User: The target is glucose-inhibited division protein B from Chromatocurvus halotolerans, possibly just one domain of it, and the binder is an antibody Fv.

Target sequence: MRHAAIIVALLSLIACTGDNAADVTLAQLAAQQDDYAGRQVVVSGTLRSHPDPLHYWIEDDAYHRVELDFPGDLTGREGEPLTVRGRFRYQPDRGRSIKVVSLE

Starting Fv: VH: EVKLVESGGGLVQPGGSLRLACATSGFTFSKYVMSWVRQPPGKALEWLGFIHSSKYGETTEYSASVKGRFTISRDNSQSSLYLQMNTLRAEDSATYYCARPGNTTIESTGYWGQGTLVTVSA VL: DIVMTQSPSSLAVSAGEKVTMNCKSSQSVFGWSSERHYLAWYQQKPGQSPKLLIYWASTRQSGVPDRFTGSGSGTDFALTISSVQAEDLAVYYCKQSYPTTTFGGGTKLEIK

The two are predicted to dock like this:
């Protein structure tokens, strides 16, 4: 009698990288800001700025907003559609921002 | 000796247009963001919009109450700020101020003109 | 747009008294990149243009007396005058500039 015990180890390797970003809308970020806090996101909106002091955000047509923490230069791009990838941040006393990794 | 002097106010009919000017001196005008603010008689201050410095492309932002009707512009060679007001309504009657931040790194408007009165009445 | 709510709408006090007036924003006025609250206080004396008192919520503008103190964070802010003087008769406005600019309705201070 042959006894062939084949142990098939099913190794499902889900490669979770730190770059797995959730595709979201600004409305989703506003409605679920606690759920997305600390997560990588990709989100689109229209670029806006305020000069006093200079800061930038993106917004949708319903005025859901997120500040952009971006070290690069956005001067003169106001009114453009922008897609940003980065870490979403939210605190009740600080609001919503994205620490931008890249513009896509 | 920062100086801001508004002019061009007056009586205008509903639906009319008016152009306000703000003559400036005592600072390098092109380096500063400039704002327009109004105050109806006996009422609160209302921000209308700003125009960015030349370094930041002179982009503009407007309050919802005037967006599409008012246009802010600047002439850096004349150190002058302008407000073009179109489609005027009775609720646009106010004293109009131009204003500048206190220094180059502040979030706040620190210098104000004396204002110019606009009255919209039939 | 962010709504700025000031309270009380008016008050009257004797000279030397301490007063506190409040300003509440409908949303945070904190700028993440600058780490500052974009909140300012203005004084407008009768017949005069507004004068900046406080910016970044708590920083006094140059030449403003020490009796004026700004405080608060997030959405809740206050202006305190530690010992009111006769020349402090004015309407006081808070202003936010994040992301756009709006003023509060004002607090009228009268001196008995």
């Amino acid at each position: 009698m042959r006894h062939a015990a084949i142990i098939v180890a099913l190794l499902s390797l889900i490669a979770c990288t730190g770059d797995n970003a959730a595709d979201v809308t600004l409305a989703q970020l506003a409605a679920q800001q606690d759920d997305y806090a600390g997560r990588q996101v990709v989100v689109s909106g229209t670029l806006r700025s305020h000069p006093d002091p200079l800061h930038y955000w993106i917004e949708d047509d319903a005025y859901h907003r997120v500040e952009l923490d971006f070290p690069g230069d956005l001067t003169g791009r106001e009114g453009e559609p922008l897609t940003v990838r980065g870490r979403f941040r939210y605190q009740p006393d600080r609001g919503r921002s994205i620490k931008v990794v890249s513009l896509e | 000796e920062v100086k801001l002097v508004e002019s061009g106010g007056g009586l205008v009919q509903p639906g009319g247009s008016l152009r306000l000017a703000c003559a400036t001196s005592g600072f390098t005008f092109s380096k500063y963001v400039m704002s327009w603010v109004r105050q109806p008689p006996g009422k609160a201050l209302e921000w209308l919009g700003f125009i960015h410095s030349s370094k930041y492309g002179e982009t503009t932002e407007y309050s919802a109450s005037v967006k599409g009707r008012f246009t802010i512009s600047r002439d850096n060679s004349q150190s002058s700020l302008y407000l073009q007001m179109n489609t005027l309504r009775a609720e646009d009657s106010a004293t109009y101020y131009c204003a500048r931040p206190g220094n180059t790194t502040i979030e706040s408007t620190g210098y104000w003109g004396q204002g110019t009165l606009v009255t919209v009445s039939a | 747009d962010i709504v700025m709510t000031q309270s009380p709408s008016s008050l009257a006090v004797s000279a030397g008294e301490k007063v506190t007036m409040n300003c509440k924003s409908s949303q945070s006025v904190f700028g993440w990149s600058s780490e500052r609250h974009y909140l300012a206080w203005y004084q407008q004396k009768p017949g005069q243009s507004p004068k900046l008192l406080i910016y970044w919520a708590s920083t006094r503008q140059s030449g403003v007396p020490d009796r004026f103190t700004g405080s608060g964070s997030g959405t809740d802010f206050a202006l305190t005058i530690s010992s009111v003087q006769a020349e402090d008769l004015a309407v006081y406005y808070c202003k936010q500039s994040y992301p756009t600019t709006t003023f509060g309705g004002g607090t009228k201070l009268e001196i008995k």

Where does the Fv sit?

Expert: It covers target strands and loops around R48 to W57, R65 to D69, T75 and R89 to S97, a mix of aromatic and charged residues. Numbering is sequential along each chain, with no antibody scheme. All structures and binding effects here are computed rather than measured, so they may be mistaken.

User: Light-chain T100, in CDR-L3, rests against target W57. What does T100->S do?

Expert: The mutant scores about level with the baseline, the starting Fv, which stays. Serine only grazes target H50 and W57, while heavy-chain W47 picks up contact with H50. Losing threonine's methyl group seems tolerable in this setting.

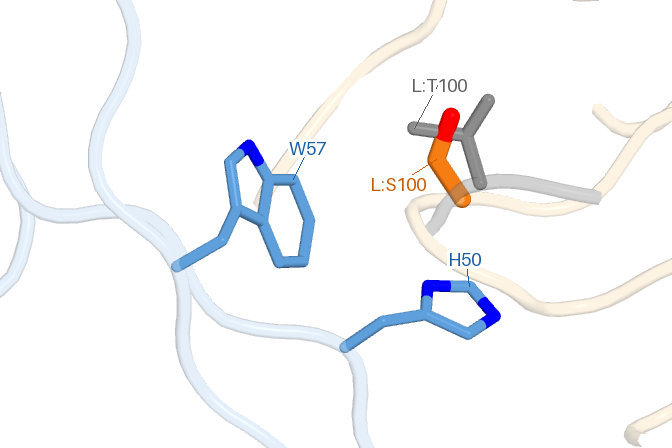
Light-chain T100->S beside target H50 and W57, with the old side chain gray, the new one orange and target residues blue. Only one of the repeated predictions is pictured each time, with dashes for its possible hydrogen bonds; a bond that most other predictions lack is treated as absent in the text.

User: Heavy-chain E107, in CDR-H3, brushes target D52 and P53. How about E107->D?

Expert: Predicted stability is essentially unchanged, so the swap is not kept. Aspartate settles against target P53. It retains the charge on a shorter side chain, which may be why little changes.

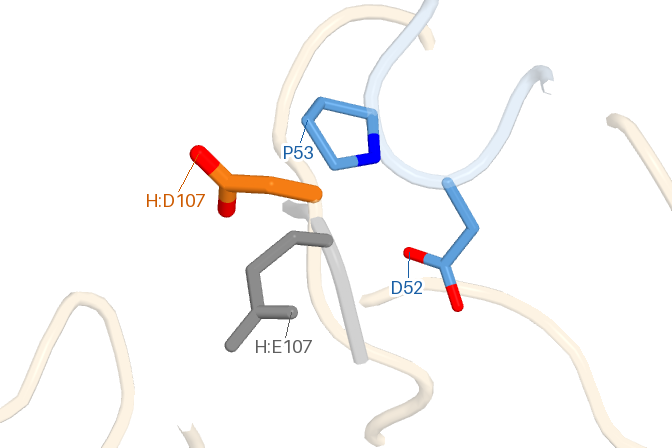
Heavy-chain E107->D with target D52 and P53.

User: Light-chain F30, in CDR-L1, lies against target R94. What happens with F30->V?

Expert: It scores below the baseline and is dropped. The mutant's placement is too uncertain to read contacts from. An aromatic ring offers arginine a broad face that valine lacks, but that explanation is tentative.

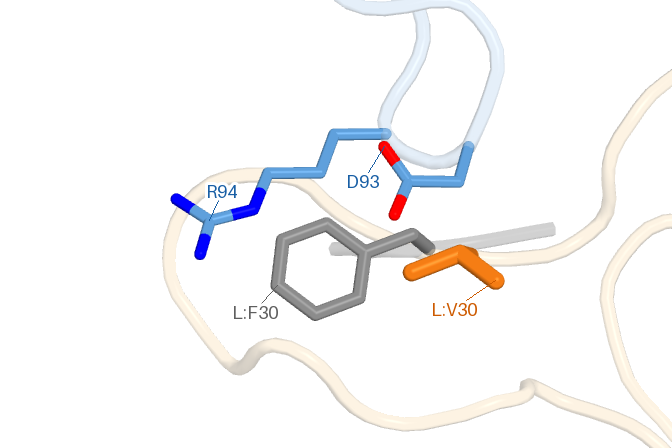
Light-chain F30->V with target D93 and R94.

User: Heavy-chain Y56, in CDR-H2, touches target L54 and T75. And Y56->R?

Expert: This swap is predicted to stabilize the complex, and the mutant becomes the baseline. Arginine keeps both contacts, probably through its long aliphatic stem. Heavy-chain W47 meets target H50, heavy-chain S108 and light-chain S97 add contacts with target D52, and heavy-chain H52 leaves target P51. The gain may come partly from this resettling.

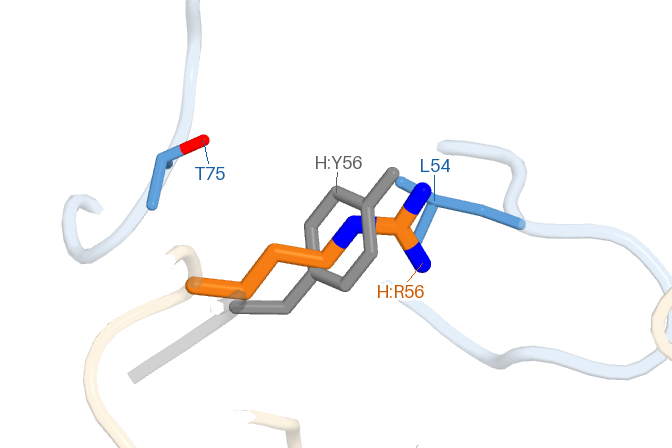
Heavy-chain Y56->R with target L54 and T75.

User: Heavy-chain I106, in CDR-H3, just reaches target P53. How does I106->L compare?

Expert: The mutant falls below the baseline and is set aside. Leucine makes no lasting contact, and heavy-chain S108 loses a hydrogen bond to target D52, though light-chain D1 gains a salt bridge to target R65. Isoleucine's branching near the backbone may help shape the loop.

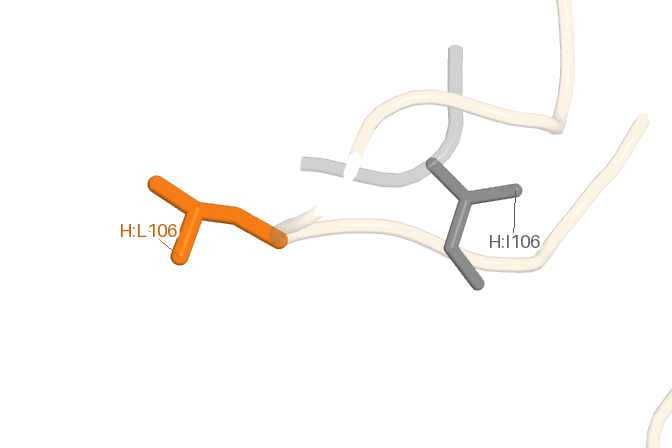
Heavy-chain I106->L, with the old binder overlaid on the new pose and no target residue near enough to draw.

User: Light-chain S28, in CDR-L1, hydrogen-bonds to the backbone of target D93 and touches R94. What about S28->G?

Expert: The swap is predicted to destabilize the complex, so serine stays. Glycine makes a backbone-to-backbone hydrogen bond with target P92 instead. Light-chain D1 pairs with target R65, but light-chain S33 loses its backbone bond to target E67. Removing the hydroxyl and adding flexibility probably loosens CDR-L1.

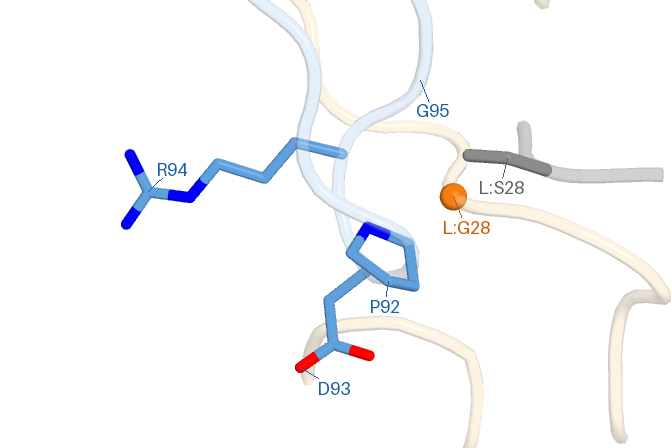
Light-chain S28->G with target P92, D93, R94 and G95.

User: Light-chain G31, in the same loop, skims target E67. What does G31->A give?

Expert: It scores far above the baseline and is carried forward with heavy-chain R56. Alanine still only skims E67, and heavy-chain T109 gains a backbone hydrogen bond to target D52. These contacts hardly explain so large a change. Alanine restricts the backbone, so it may steady the loop that presents light-chain W32 and S33 to the target.

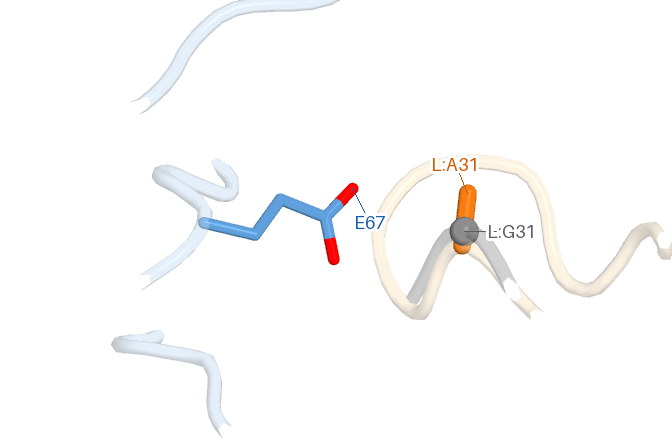
Light-chain G31->A with target E67.

User: Heavy-chain R56 now touches target L54 and T75 and hydrogen-bonds to target Y56. What if it reverts, R56->Y?

Expert: A large destabilization is predicted, and arginine stays. Tyrosine keeps the L54 and T75 contacts but lacks the hydrogen bond. Both directions of this swap favor arginine, perhaps because it combines packing with a flexible polar tip.

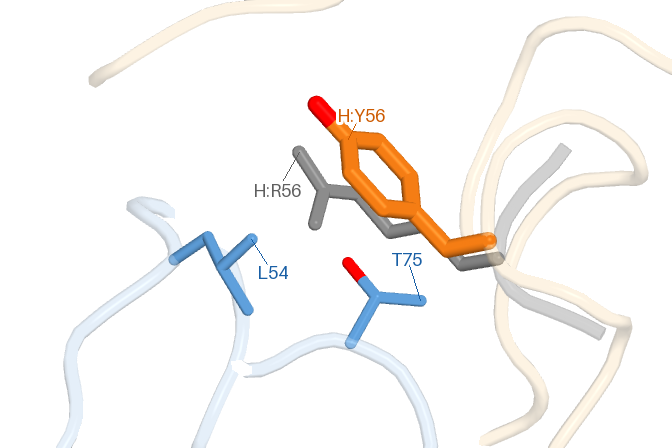
Heavy-chain R56->Y with target L54 and T75, the old binder overlaid on the new pose.

User: Heavy-chain S108, in CDR-H3, is now only lightly in touch with target D52. How does S108->D fare?

Expert: It scores far below the baseline and is discarded. Aspartate stays at the edge of D52, so the like charges probably repel. Heavy-chain T109 loses its backbone bond to D52, and light-chain S28 and S33 lose packing against target D93 and D69, respectively.

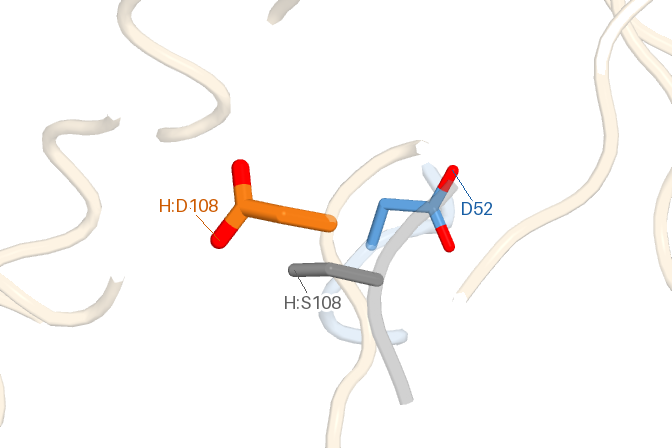
Heavy-chain S108->D with target D52.

User: Heavy-chain T109 hydrogen-bonds to target D52 through both backbone and side chain. And T109->K?

Expert: The prediction hardly moves, and the baseline stands. Lysine forms no persistent contact, despite its complementary charge, and light-chain S97 loses packing against D52. The threonine's bonds therefore seem dispensable.

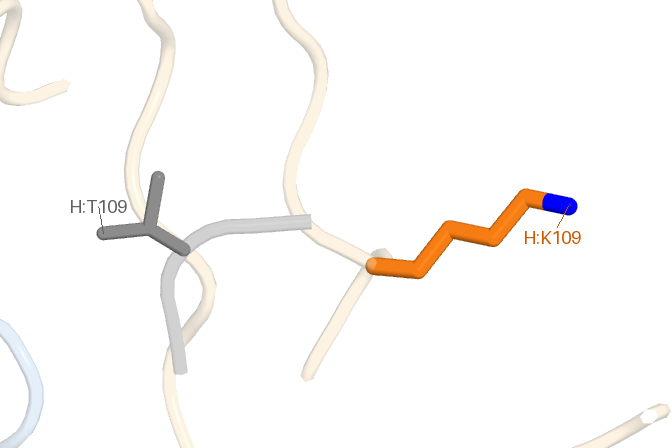
Heavy-chain T109->K, with the old binder overlaid on the new pose and no target residue within drawing range.

User: Heavy-chain N103, also in CDR-H3, grazes target L54. What comes of N103->D?

Expert: This mutant is predicted to destabilize the complex strongly and is not kept. Aspartate has no consistent target contact. Heavy-chain R56 leaves target T75, and light-chain S28 and S33 lose packing, while heavy-chain H52 and light-chain D1 gain contacts. Extra negative charge may be unwelcome in a loop facing target D52, though the contacts do not establish that.

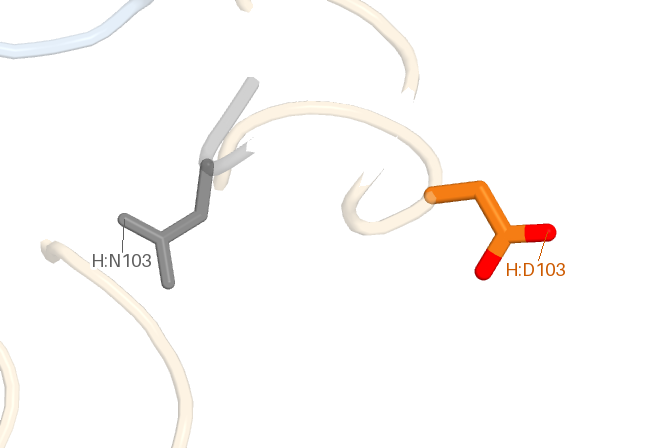
Heavy-chain N103->D, with the old binder overlaid on the new pose and no target residue close enough to show.

User: Light-chain T100 now sits against both target H50 and W57. What about T100->G?

Expert: The mutant lands far below the baseline, so threonine stays. No reliable pose emerges, which leaves the cause uncertain. Glycine would remove the side chain that meets those rings and could slacken CDR-L3.

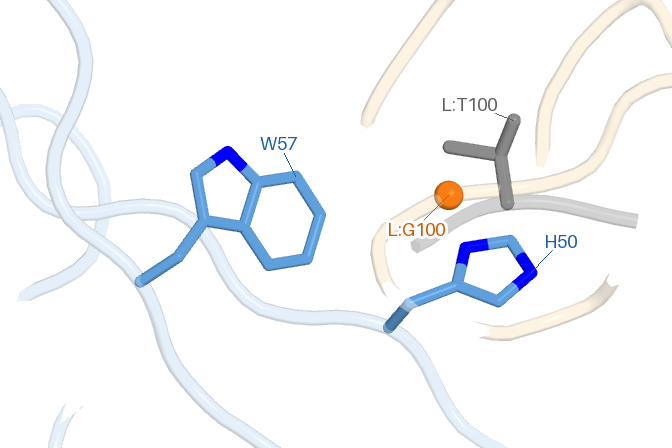
Light-chain T100->G with target H50 and W57.

User: Its neighbor, light-chain T101, hydrogen-bonds to target H50 by backbone and side chain. What does T101->W do?

Expert: It is predicted to destabilize the complex greatly and is dropped. Tryptophan finds no settled contact. Target D52 also loses its salt bridge with light-chain K95 and its bond to the heavy-chain T109 backbone. The indole is probably too bulky for a spot suited to a small hydroxyl-bearing residue.

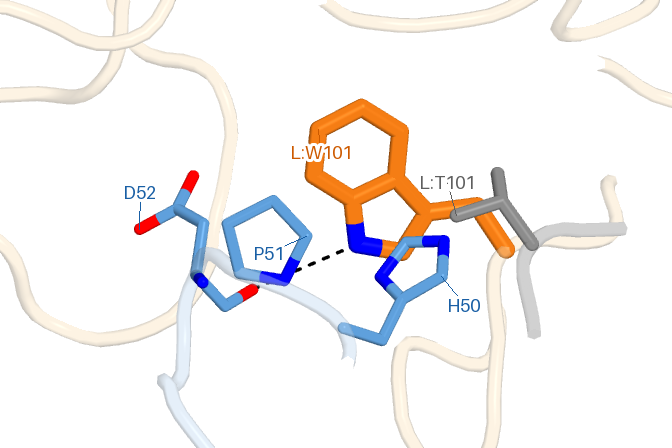
Light-chain T101->W with target H50, P51 and D52.

User: Light-chain Y98, in CDR-L3, touches target H55 and E67 and hydrogen-bonds to E67. How about Y98->K?

Expert: The mutant scores above the baseline and replaces it. Lysine gives up H55 but lies along E67 and forms a salt bridge with it, a likely source of the gain. Heavy-chain E107 also meets target P53 and bonds to the L54 backbone, and heavy-chain H52 returns to target P51. The heavy-chain T109 backbone bond to target D52 disappears.

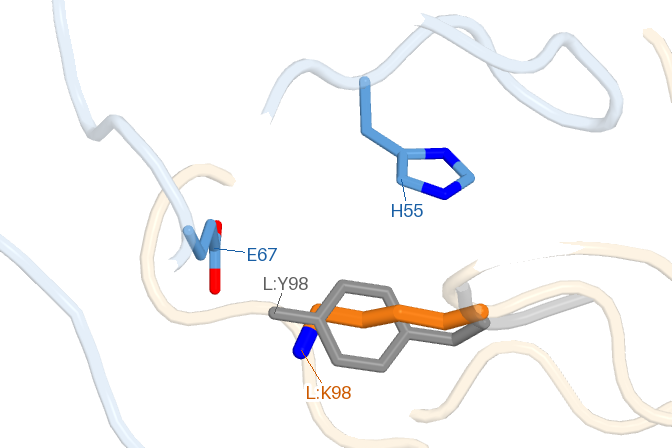
Light-chain Y98->K with target H55 and E67.

User: With light-chain K98 in place, light-chain T100 still contacts target H50 and W57. What does T100->S do here?

Expert: This time it is predicted to destabilize the complex, and it is left out. Serine merely brushes H50. Light-chain P99 loses its backbone bond to target H55, and heavy-chain E107 its bond to target L54. Since this swap was neutral in the starting Fv, the methyl group's value seems to depend on its surroundings.

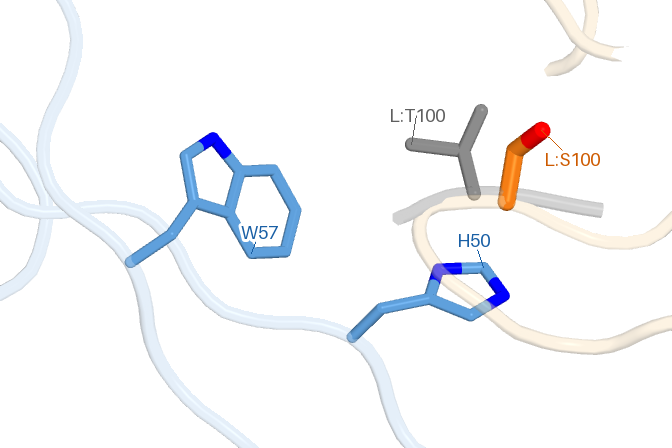
Light-chain T100->S in the K98 background, with target H50 and W57.

User: And light-chain T100->G, from those same contacts with target H50 and W57?

Expert: That scores far below the baseline, which is retained. Glycine only skims the rings. The bonds lost with serine go again, along with light-chain T101's backbone bond to H50, although heavy-chain H52 gains a bond to target S49. Threonine probably both fills space and holds the neighboring backbone in position.

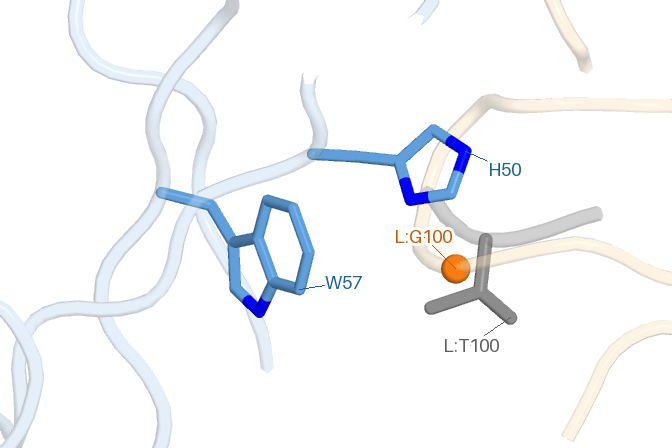
Light-chain T100->G in the K98 background, with target H50 and W57.

User: Light-chain A31 makes only glancing contact with target E67. What happens with A31->K?

Expert: The predicted result is a much less stable complex, so alanine stays. Lysine touches target H55, forms a salt bridge with E67 and bonds to the target Y56 backbone. Heavy-chain G102 and light-chain D1 gain contacts too, but heavy-chain H52 and E107 lose their hold on target P51, P53 and L54. Lysine may crowd the site and compete with light-chain K98 for E67, so new contacts need not mean a better fit.

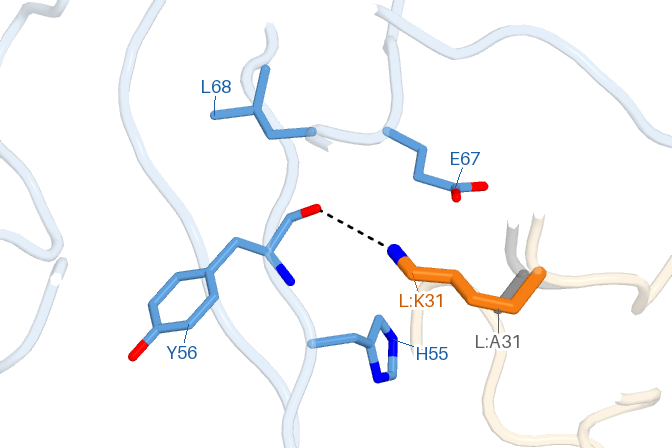
Light-chain A31->K with target H55, Y56, E67 and L68.

User: Which design comes out best overall?

Expert: The one combining heavy-chain Y56->R with light-chain G31->A and Y98->K. It scores far above the starting Fv, and its interface is confidently predicted.

Final Fv: VH: EVKLVESGGGLVQPGGSLRLACATSGFTFSKYVMSWVRQPPGKALEWLGFIHSSKRGETTEYSASVKGRFTISRDNSQSSLYLQMNTLRAEDSATYYCARPGNTTIESTGYWGQGTLVTVSA VL: DIVMTQSPSSLAVSAGEKVTMNCKSSQSVFAWSSERHYLAWYQQKPGQSPKLLIYWASTRQSGVPDRFTGSGSGTDFALTISSVQAEDLAVYYCKQSKPTTTFGGGTKLEIK

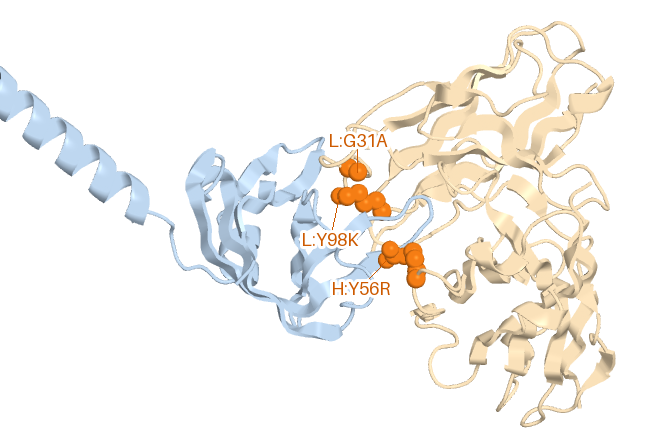
The whole final complex, with the target pale blue, the binder pale orange and side chains that differ from the start as orange spheres.

User: So what does this target want from a binder?

Expert: The predictions favor a light-chain-led interface. In CDR-L1, they prefer serine at 28 for the target D93 backbone, an aromatic at 30 against target R94, and alanine at 31. Light-chain W32 spreads across the target's R89 to S97 stretch, though no swap tests it. In CDR-L3, they favor lysine at 98 for target E67 and threonines at 100 and 101 around target H50 and W57.

On the heavy chain, they favor arginine at 56 against target L54 and T75 and isoleucine at 106, while 107 and 109 tolerate the swaps tried. They argue against aspartate at heavy-chain 103 or 108, glycine at light-chain 28, 31 or 100, and bulky residues at light-chain 31 or 101.